Shaping a minibinder for glucosamine 6-phosphate N-acetyltransferase

A methionine sits among leucines and an alanine on a helix beside a beta strand, giving a hydrophobic character to this site on our target, glucosamine 6-phosphate N-acetyltransferase from Sordariomycetes. Every structure here, and every gain, loss or tie in binding, is computed rather than measured.

The target: MAEAKGTYYFAVIEHEHRIVGTGALIVEKKFIHQRGKCGHIEEISIAKEHQGKGLGLKMIQALDSLAVNLGCYKNILNCGPRNEPFYVKCCYGNSGMEMSHYFEEERDDYHRG

The starting 76-residue binder: PPRRTYHVIRVKIDLPDAGATLYLGLPVPVSAEAYEKVEERVKEIQEEIRSNIDIDEFLKQVVEIIREAEREAEER

This is the structural model for those sequences.
Amino acid sequence: MAEAKGTYYFAVIEHEHRIVGTGALIVEKKFIHQRGKCGHIEEISIAKEHQGKGLGLKMIQALDSLAVNLGCYKNILNCGPRNEPFYVKCCYGNSGMEMSHYFEEERDDYHRG
Amino acid sequence: PPRRTYHVIRVKIDLPDAGATLYLGLPVPVSAEAYEKVEERVKEIQEEIRSNIDIDEFLKQVVEIIREAEREAEER
């Protein structure tokens, strides 16, 4: 029988007793194969006053290391073009375009973009 | 009550260059008794290798401890 389909791993960065960063790893099992795990990086955020200190890089490195130790063969994520240079520093490459399909267009009309 | 409960161990990674700490929450869905053993083993590793830890090596050992506890819980 298949193992649990997904596991969510949440991370925070704390500075002087305040949360200044977040990140998450979602591990997804693909088709039935012992090595078919893919990690998905989500919810990366560093408080503006703490950006430029390498905290984002450390967060990604920790989540990547966790994914490798959980048996993932890759991590994927989505980012806007402004953030691409940051993720390139994190050893991520552009693997093509992300395509999306929103099922409830009426909500999307409030936030065209 | 169920013998298996949801536990999350909070694992800490020091970021001394930034004066900050990274915390990871790792689920450990086992009995409370098994979780106590996992917690003690993880604390021992954190204390023994804290000053010279490679993040990869640390997480490898923690994940293995959790996997062992989960395997034992499934075999029961």
């Amino acid at each position: 029988m298949a193992e649990a389909k997904g596991t969510y791993y949440f991370a925070v960065i704390e500075h002087e007793h305040r949360i200044v960063g977040t990140g998450a790893l979602i591990v997804e099992k693909k088709f039935i194969h012992q090595r078919g795990k893919c990690g998905h990086i989500e919810e990366i955020s560093i408080a503006k006053e703490h950006q430029g200190k390498g905290l984002g890089l450390k967060m990604i490195q920790a989540l990547d290391s966790l994914a490798v130790n959980l048996g993932c063969y890759k991590n994927i994520l989505n980012c806007g073009p402004r953030n691409e240079p940051f993720y390139v520093k994190c050893c991520y490459g552009n693997s093509g375009m992300e395509m999306s399909h929103y099922f409830e267009e009426e909500r999307d009309d409030y936030h065209r973009g | 009550p169920p013998r298996r409960t949801y536990h999350v161990i909070r694992v800490k990674i020091d970021l001394p260059d930034a004066g900050a700490t990274l915390y990871l929450g790792l689920p450990v869905p086992v009995s409370a008794e098994a979780y106590e053993k996992v917690e003690e083993r993880v604390k021992e590793i954190q204390e023994e290798i804290r000053s010279n830890i490679d993040i990869d090596e640390f997480l490898k050992q923690v994940v293995e401890i959790i996997r062992e506890a989960e395997r034992e819980a499934e075999e029961r």

The binder's second strand pairs with target Phe10, Val12 and Glu14 through backbone hydrogen bonds, while its second helix lies against target Ser65, Leu66, Asn69 and Leu70. All changes are in the binder, and each mutant is compared with the working design, the best so far.

1. Are p.Asp17Glu, p.Gly25Ala, p.Gln46Ala and p.Ser51Pro a good idea for binding? Yes, predicted affinity rises. Strand residue 25 keeps its backbone bond to target Phe10, the other three have no lasting target contact, and binder Ala20 loosens against target His15. These contacts do not explain the gain, though replacing glycine may stiffen the strand. All four changes enter the working design.

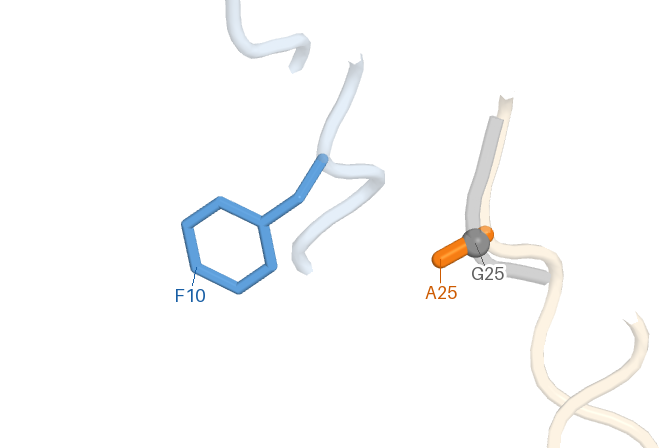
The site of p.Gly25Ala beside target Phe10, with the old residue gray, the new orange and the target blue. In every panel, a dashed line is a polar contact in that particular model; the text goes by what most predictions agree on, which may be fewer bonds.

2. Would a mutant with p.Leu15Gly, p.Ala18Val and p.Thr21Ile be preferred? No, the working design is predicted to bind far better, and the mutant has no reliable placement. Glycine removes the first-strand side chain that rests on target Ile13 and Lys58, a plausible cost. Loop residue 18 previously only grazes the target, and residue 21 bonds to target Glu14 through its backbone.

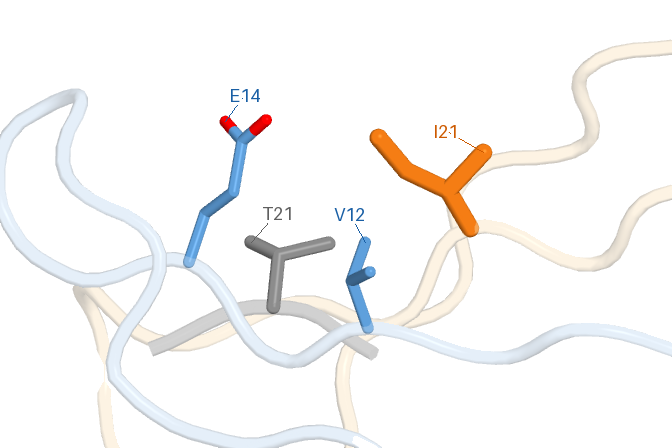
The p.Thr21Ile change near target Val12 and Glu14, overlaid on the earlier pose.

3. What do p.Arg3Asn, p.Arg4Leu and p.Leu26Ile do to complex formation? They are predicted to leave it about the same. Loop residues 3 and 4 make no sustained target contact. Ile26 keeps target Tyr9 but gives up Leu66, and binder Arg67 stops packing against target Leu70, so both lost contacts seem dispensable. Nothing is carried forward.

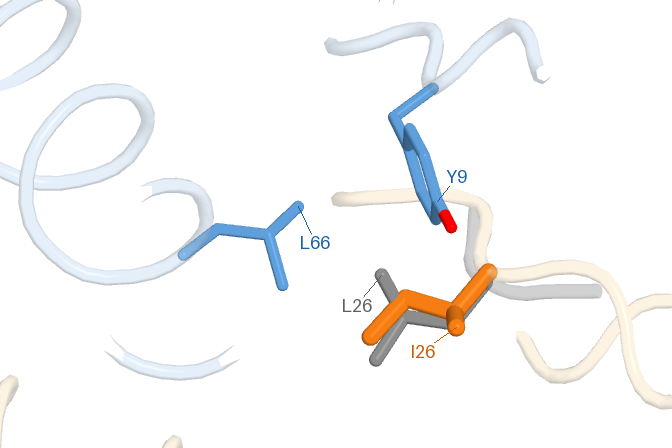
The p.Leu26Ile change with target Tyr9 and Leu66.

4. Tighter, looser or the same with p.Thr21Ser, p.Asp56Ala and p.Lys60Arg? About the same, by prediction. Serine preserves the backbone bond to target Glu14. On the helix, Ala56 cannot hydrogen-bond to target Ser65 as aspartate does, while Arg60 settles against target Asn69, which lysine only brushes. These and shifts elsewhere may cancel out, and the working design stays.

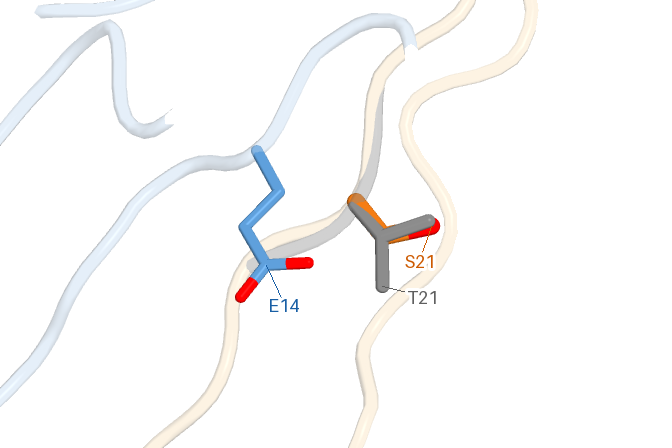
The p.Thr21Ser change beside target Glu14.

5. What are p.Leu22Ala, p.Tyr23Phe, p.Leu24Arg and p.Lys60Gln likely to do? Sharply diminish predicted binding, leaving no dependable pose. Binder Leu22 nestles against target Ile13, Met59 and Ala62, and Leu24 against Ala11. Shrinking one and charging the other probably spoils this hydrophobic seam. Removing the hydroxyl of Tyr23, which lies over target Val12 and Glu14, looks milder, as does altering the marginal Lys60.

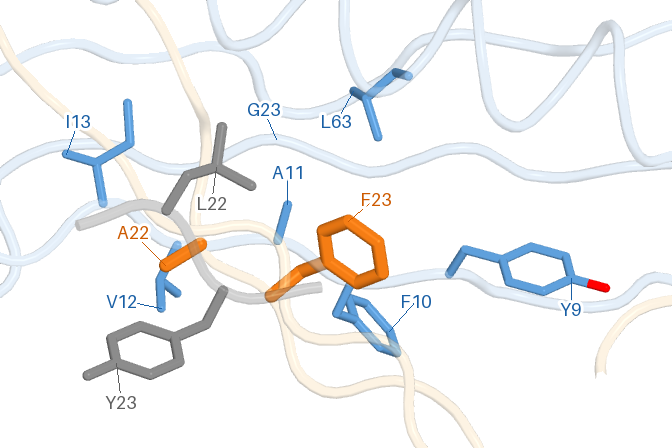
The p.Tyr23Phe and p.Leu22Ala changes near target Ala11, Val12 and Ile13, overlaid on the earlier pose.

6. Good idea or bad: p.Ala20Gln, p.Leu26Tyr and p.Pro27His? Bad; predicted binding drops steeply and the pose becomes uncertain. All three enlarge second-strand residues. Ala20 skims target Ile13, Glu14, His15 and Leu55, while Leu26 and Pro27 both lean on target Tyr9. Bigger, more polar side chains may not fit at these ends of the pairing.

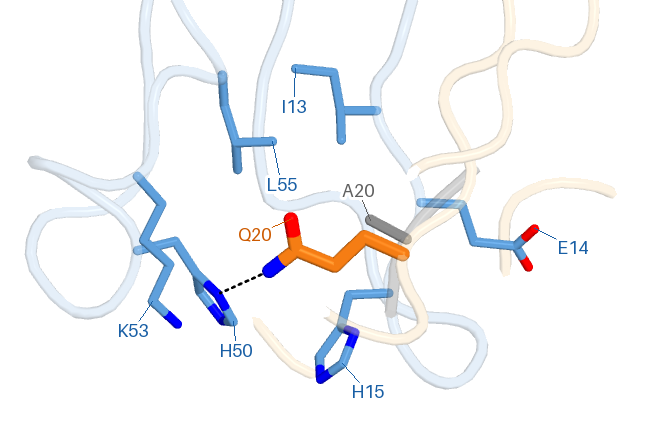
The p.Ala20Gln change among target Ile13, Glu14, His15 and Leu55.

7. Would p.Leu22Ile, p.Leu24Arg and p.Ala25Tyr engage the target better? No, modelled binding is far worse, with no trustworthy pose. Arginine again brings charge to the nonpolar contact with target Ala11. Isoleucine keeps residue 22 hydrophobic but branches nearer the backbone, and tyrosine adds bulk where the strand bonds to target Phe10. Any could contribute.

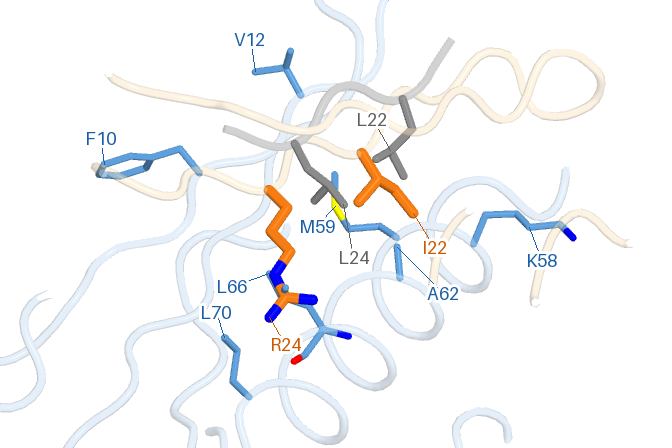
The p.Leu22Ile and p.Leu24Arg changes near target Phe10, Met59, Ala62 and Leu66, overlaid on the earlier pose.

8. How does complex formation respond to p.Leu15Ala, p.Leu22Val, p.Leu26Phe and p.Pro29Ile? It is predicted to be strongly disfavoured. Ala15 keeps target Lys58 but loses Ile13, and Val22 only grazes Ile13 and Met59, no longer reaching Ala62. Phe26 retains target Tyr9 and Leu66, and Ile29 just brushes Lys5. The thinner hydrophobic packing probably outweighs new hydrogen bonds to target Glu14 and His15.

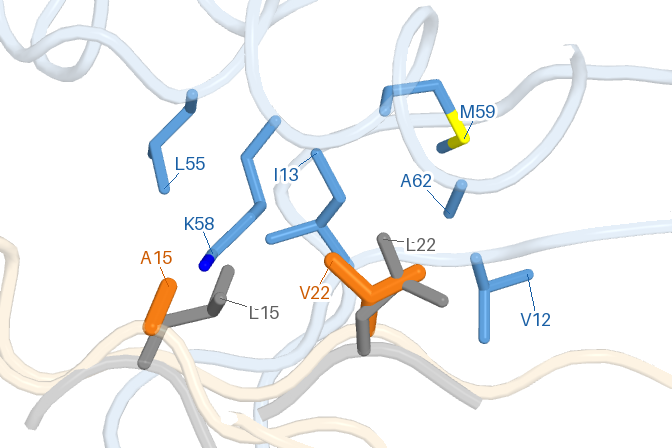
The p.Leu22Val and p.Leu15Ala changes with target Ile13, Lys58, Met59 and Ala62.

9. What is the verdict on p.Leu15Phe, p.Ala18Gly and p.Leu22Phe? Much looser in the prediction, without a credible pose. Both leucines share target Ile13, and two rigid rings may crowd the space between the target's strand and helix. Glycine also removes the loop's slight side-chain reach toward target Leu55.

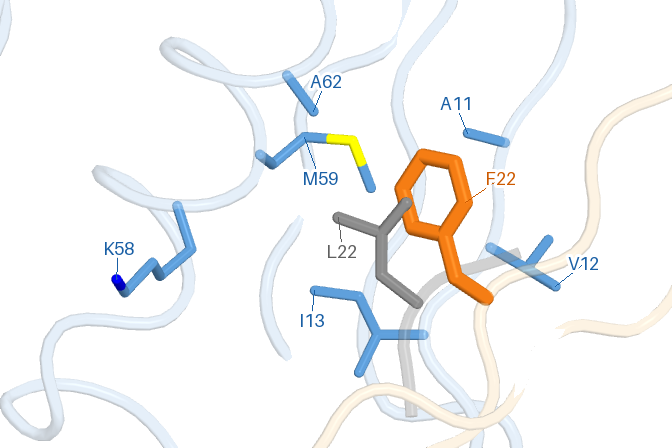
The p.Leu22Phe change with target Ile13, Met59 and Ala62.

10. What should we expect from p.Thr21Val, p.Leu24Tyr, p.Leu59Ile and p.Glu70His? A large predicted loss, with no settled pose. Tyrosine may be too bulky against target Ala11, and isoleucine reshapes the helix residue resting on target Ser65 and Leu66. Residue 21 previously binds through its backbone and residue 70 has no persistent contact, making them weaker suspects.

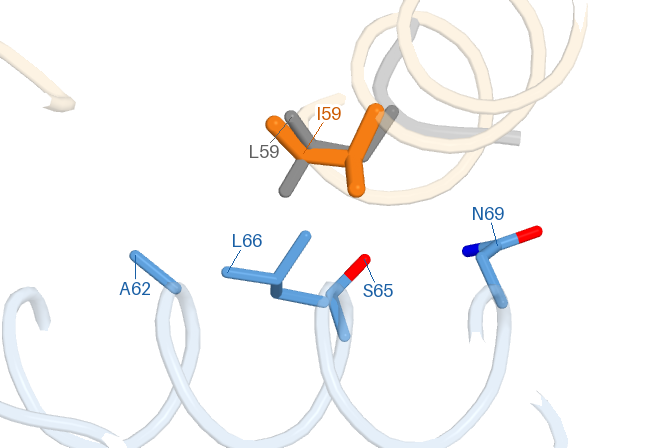
The p.Leu59Ile change with target Ala62, Ser65, Leu66 and Asn69.

11. Is it a good idea to combine p.Leu26Phe, p.Glu48Arg and p.Arg67Glu? Neither good nor bad; predicted binding holds steady. Phe26 keeps target Tyr9 and Leu66, and residue 48 stays off the interface. Glu67 removes a like-charge encounter with target Lys37 but forfeits hydrogen bonds to the backbone of Asn69 and Leu70, perhaps an even trade. Binder Leu22 also loses target Ala62. We keep the working design.

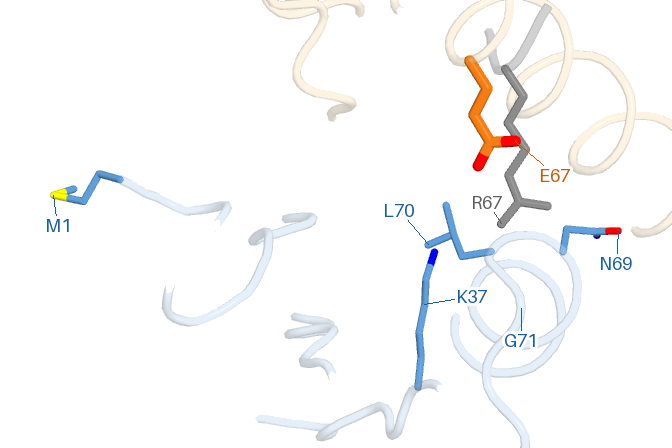
The p.Arg67Glu change with target Lys37, Asn69 and Leu70.

12. Would we prefer a mutant with p.Ala18Val, p.Ala20Gly, p.Leu26Lys and p.Leu59Phe? No, it is expected to bind far worse, and its placement is unresolved. Lysine puts charge where leucine meets target Tyr9 and Leu66, while phenylalanine may crowd target Ser65 and Leu66. Residues 18 and 20 have only faint contacts to lose, though glycine could loosen the strand.

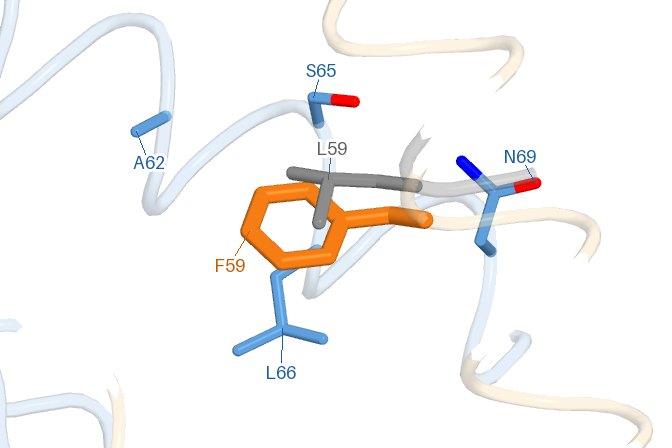
The p.Leu59Phe change facing target Ser65 and Leu66.

13. What follows for the complex from p.Arg10Asp, p.Leu22Lys, p.Pro29Ala and p.Leu59Met? Its formation is predicted to be heavily disfavoured, with no convincing pose. Lys22 would bury charge among target Ile13, Met59 and Ala62, the likeliest problem. Asp10 may repel target Glu14, which the arginine brushes. Methionine reshapes the helix contact, and Pro29 has no regular contact to lose.

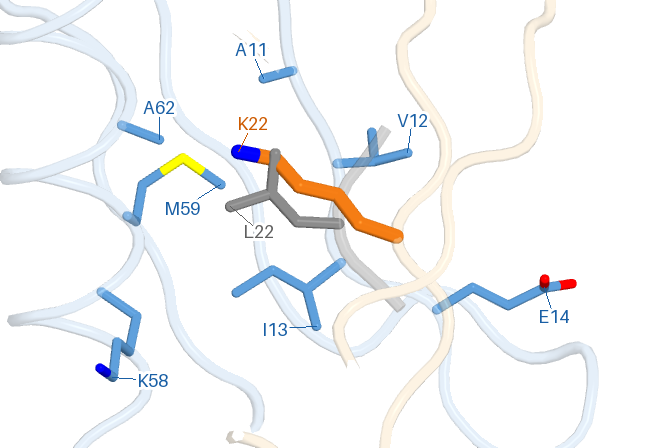
The p.Leu22Lys change with target Ile13, Lys58, Met59 and Ala62.

14. Tighter or looser with p.Leu22Glu, p.Tyr23Asn and p.Leu59Phe? Far looser, as modelled, with no reliable arrangement. Negative charge seems no more welcome than positive in the hydrophobic patch around target Met59. Asparagine also removes the ring covering target Val12 and Glu14, and phenylalanine again adds bulk between the helices.

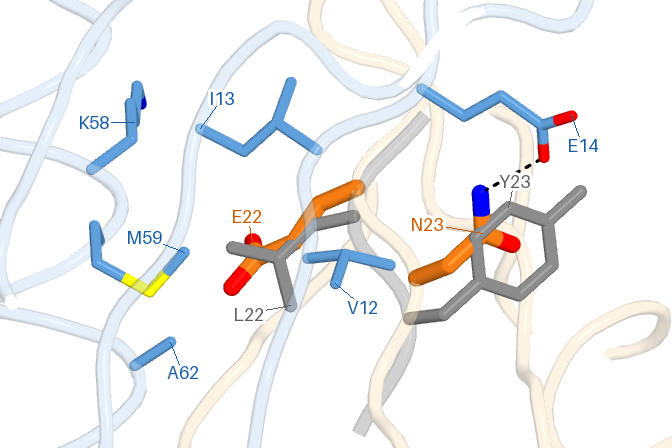
The p.Leu22Glu and p.Tyr23Asn changes with target Val12, Ile13, Glu14 and Met59.

15. What is the likely effect of p.Ala20Arg, p.Thr21Ile, p.Leu22Glu and p.Ala25Val? Greatly diminished predicted binding, and an uncertain pose. Isoleucine and valine generally suit strands, and their backbones could still bond to target Glu14 and Phe10. Suspicion falls more on the charge replacing Leu22 and on the long arginine near target His15 and Leu55.

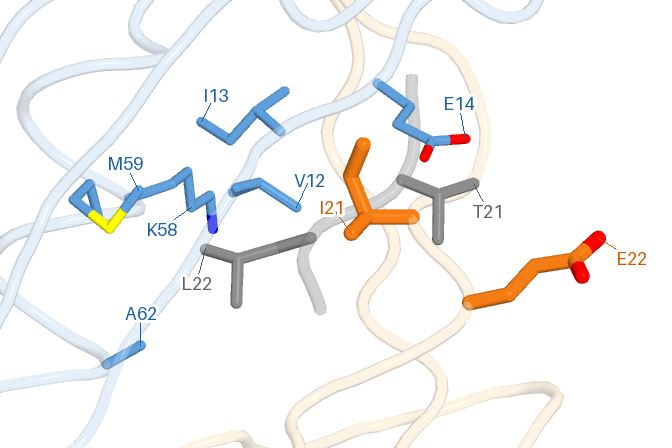
The p.Leu22Glu and p.Thr21Ile changes near target Ile13, Glu14 and Met59, overlaid on the earlier pose.

16. Good idea or bad: p.Arg4Leu, p.Ala18Leu and p.Leu26Ile? Good; predicted affinity rises. Leu18 packs against target Leu55, which alanine scarcely reaches. Leu4 makes no stable contact, Ile26 keeps target Tyr9 without Leu66, and binder Leu15 lets go of target Ile13. The changes at 4 and 26 also appear in the neutral third mutant, so Leu18 is the probable source, though it is not tested alone. All three join the working design.

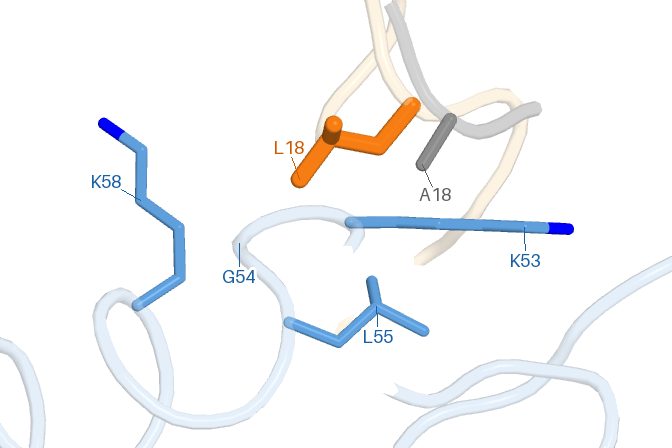
The p.Ala18Leu change with target Lys53, Gly54, Leu55 and Lys58.

17. Would p.Leu15Tyr, p.Leu22Val, p.Leu59Tyr and p.Lys60Leu be preferred for engaging the target? No, the working design is predicted to bind much better, and the mutant lacks a dependable pose. Valine again shortens the reach toward target Met59. The tyrosines may crowd target Lys58 and Leu66, where leucines fit, while Lys60 has only a glancing contact with target Asn69 to lose.

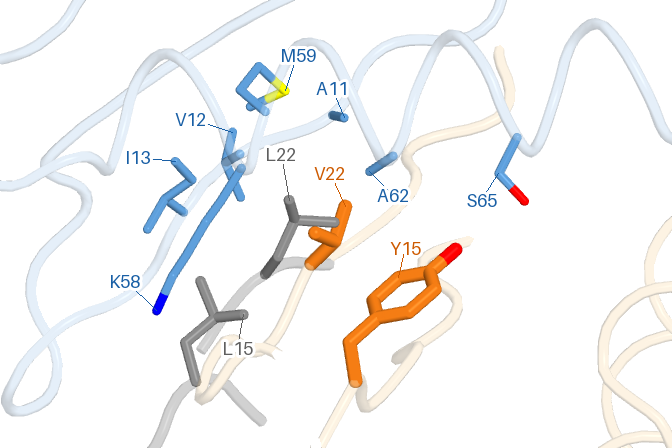
The p.Leu22Val and p.Leu15Tyr changes with target Ile13, Lys58, Met59 and Ala62.

18. How does complex formation fare with p.Glu17Asp, p.Leu18Met, p.Leu59Arg and p.Lys60Leu? It is predicted to suffer greatly, with no secure placement. Arginine brings charge against target Leu66, probably the main cost. Methionine may cover target Leu55 less snugly than leucine, while residues 17 and 60 previously only skim target Lys58 and Asn69.

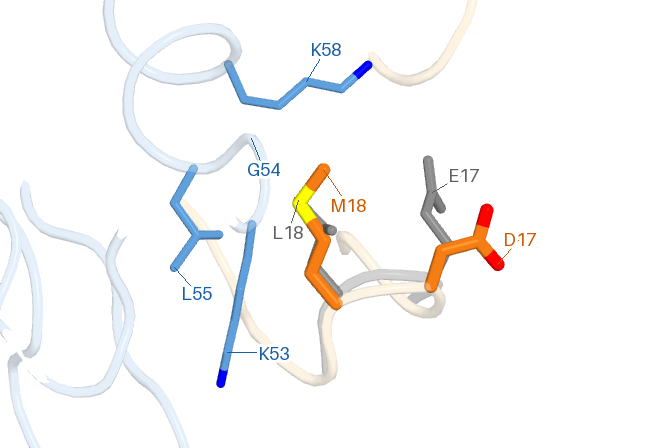
The p.Leu18Met and p.Glu17Asp changes near target Leu55 and Lys58.

The best design overall is the sixteenth mutant, which includes the changes from the first and is predicted to bind better than the start, with a confidently modelled interface.

Its sequence: PPRLTYHVIRVKIDLPELGATLYLAIPVPVSAEAYEKVEERVKEIAEEIRPNIDIDEFLKQVVEIIREAEREAEER

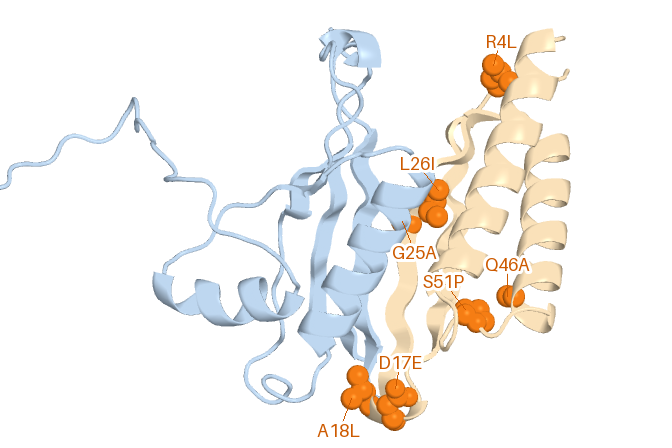
The whole final complex, with the target pale blue, the binder pale orange and side chains that differ from the start as orange spheres.

What does this target want? The predictions favour a strand whose residues 21, 23 and 25 pair with target Glu14, Val12 and Phe10, with an aromatic residue 23 lying across the pairing. Beside it they favour leucines: binder 22 against target Ile13, Met59 and Ala62, 24 against Ala11, 15 against Lys58, 18 against Leu55, and 59 against Ser65 and Leu66. Binder Pro27 and Val63 extend the nonpolar contact to target Tyr9 and Leu70.

There appears to be more freedom at binder 26, where leucine, isoleucine and phenylalanine all cover target Tyr9, and at the polar helix positions 56, 60 and 67. The predictions discourage charge at 22, 24, 26 and 59, long side chains at 20, and reshaping the leucines at 15, 22, 24 and 59. Because changes always come in groups, these preferences are inferences, best supported at 22 and 59, where every replacement tried belongs to a mutant predicted to bind far worse.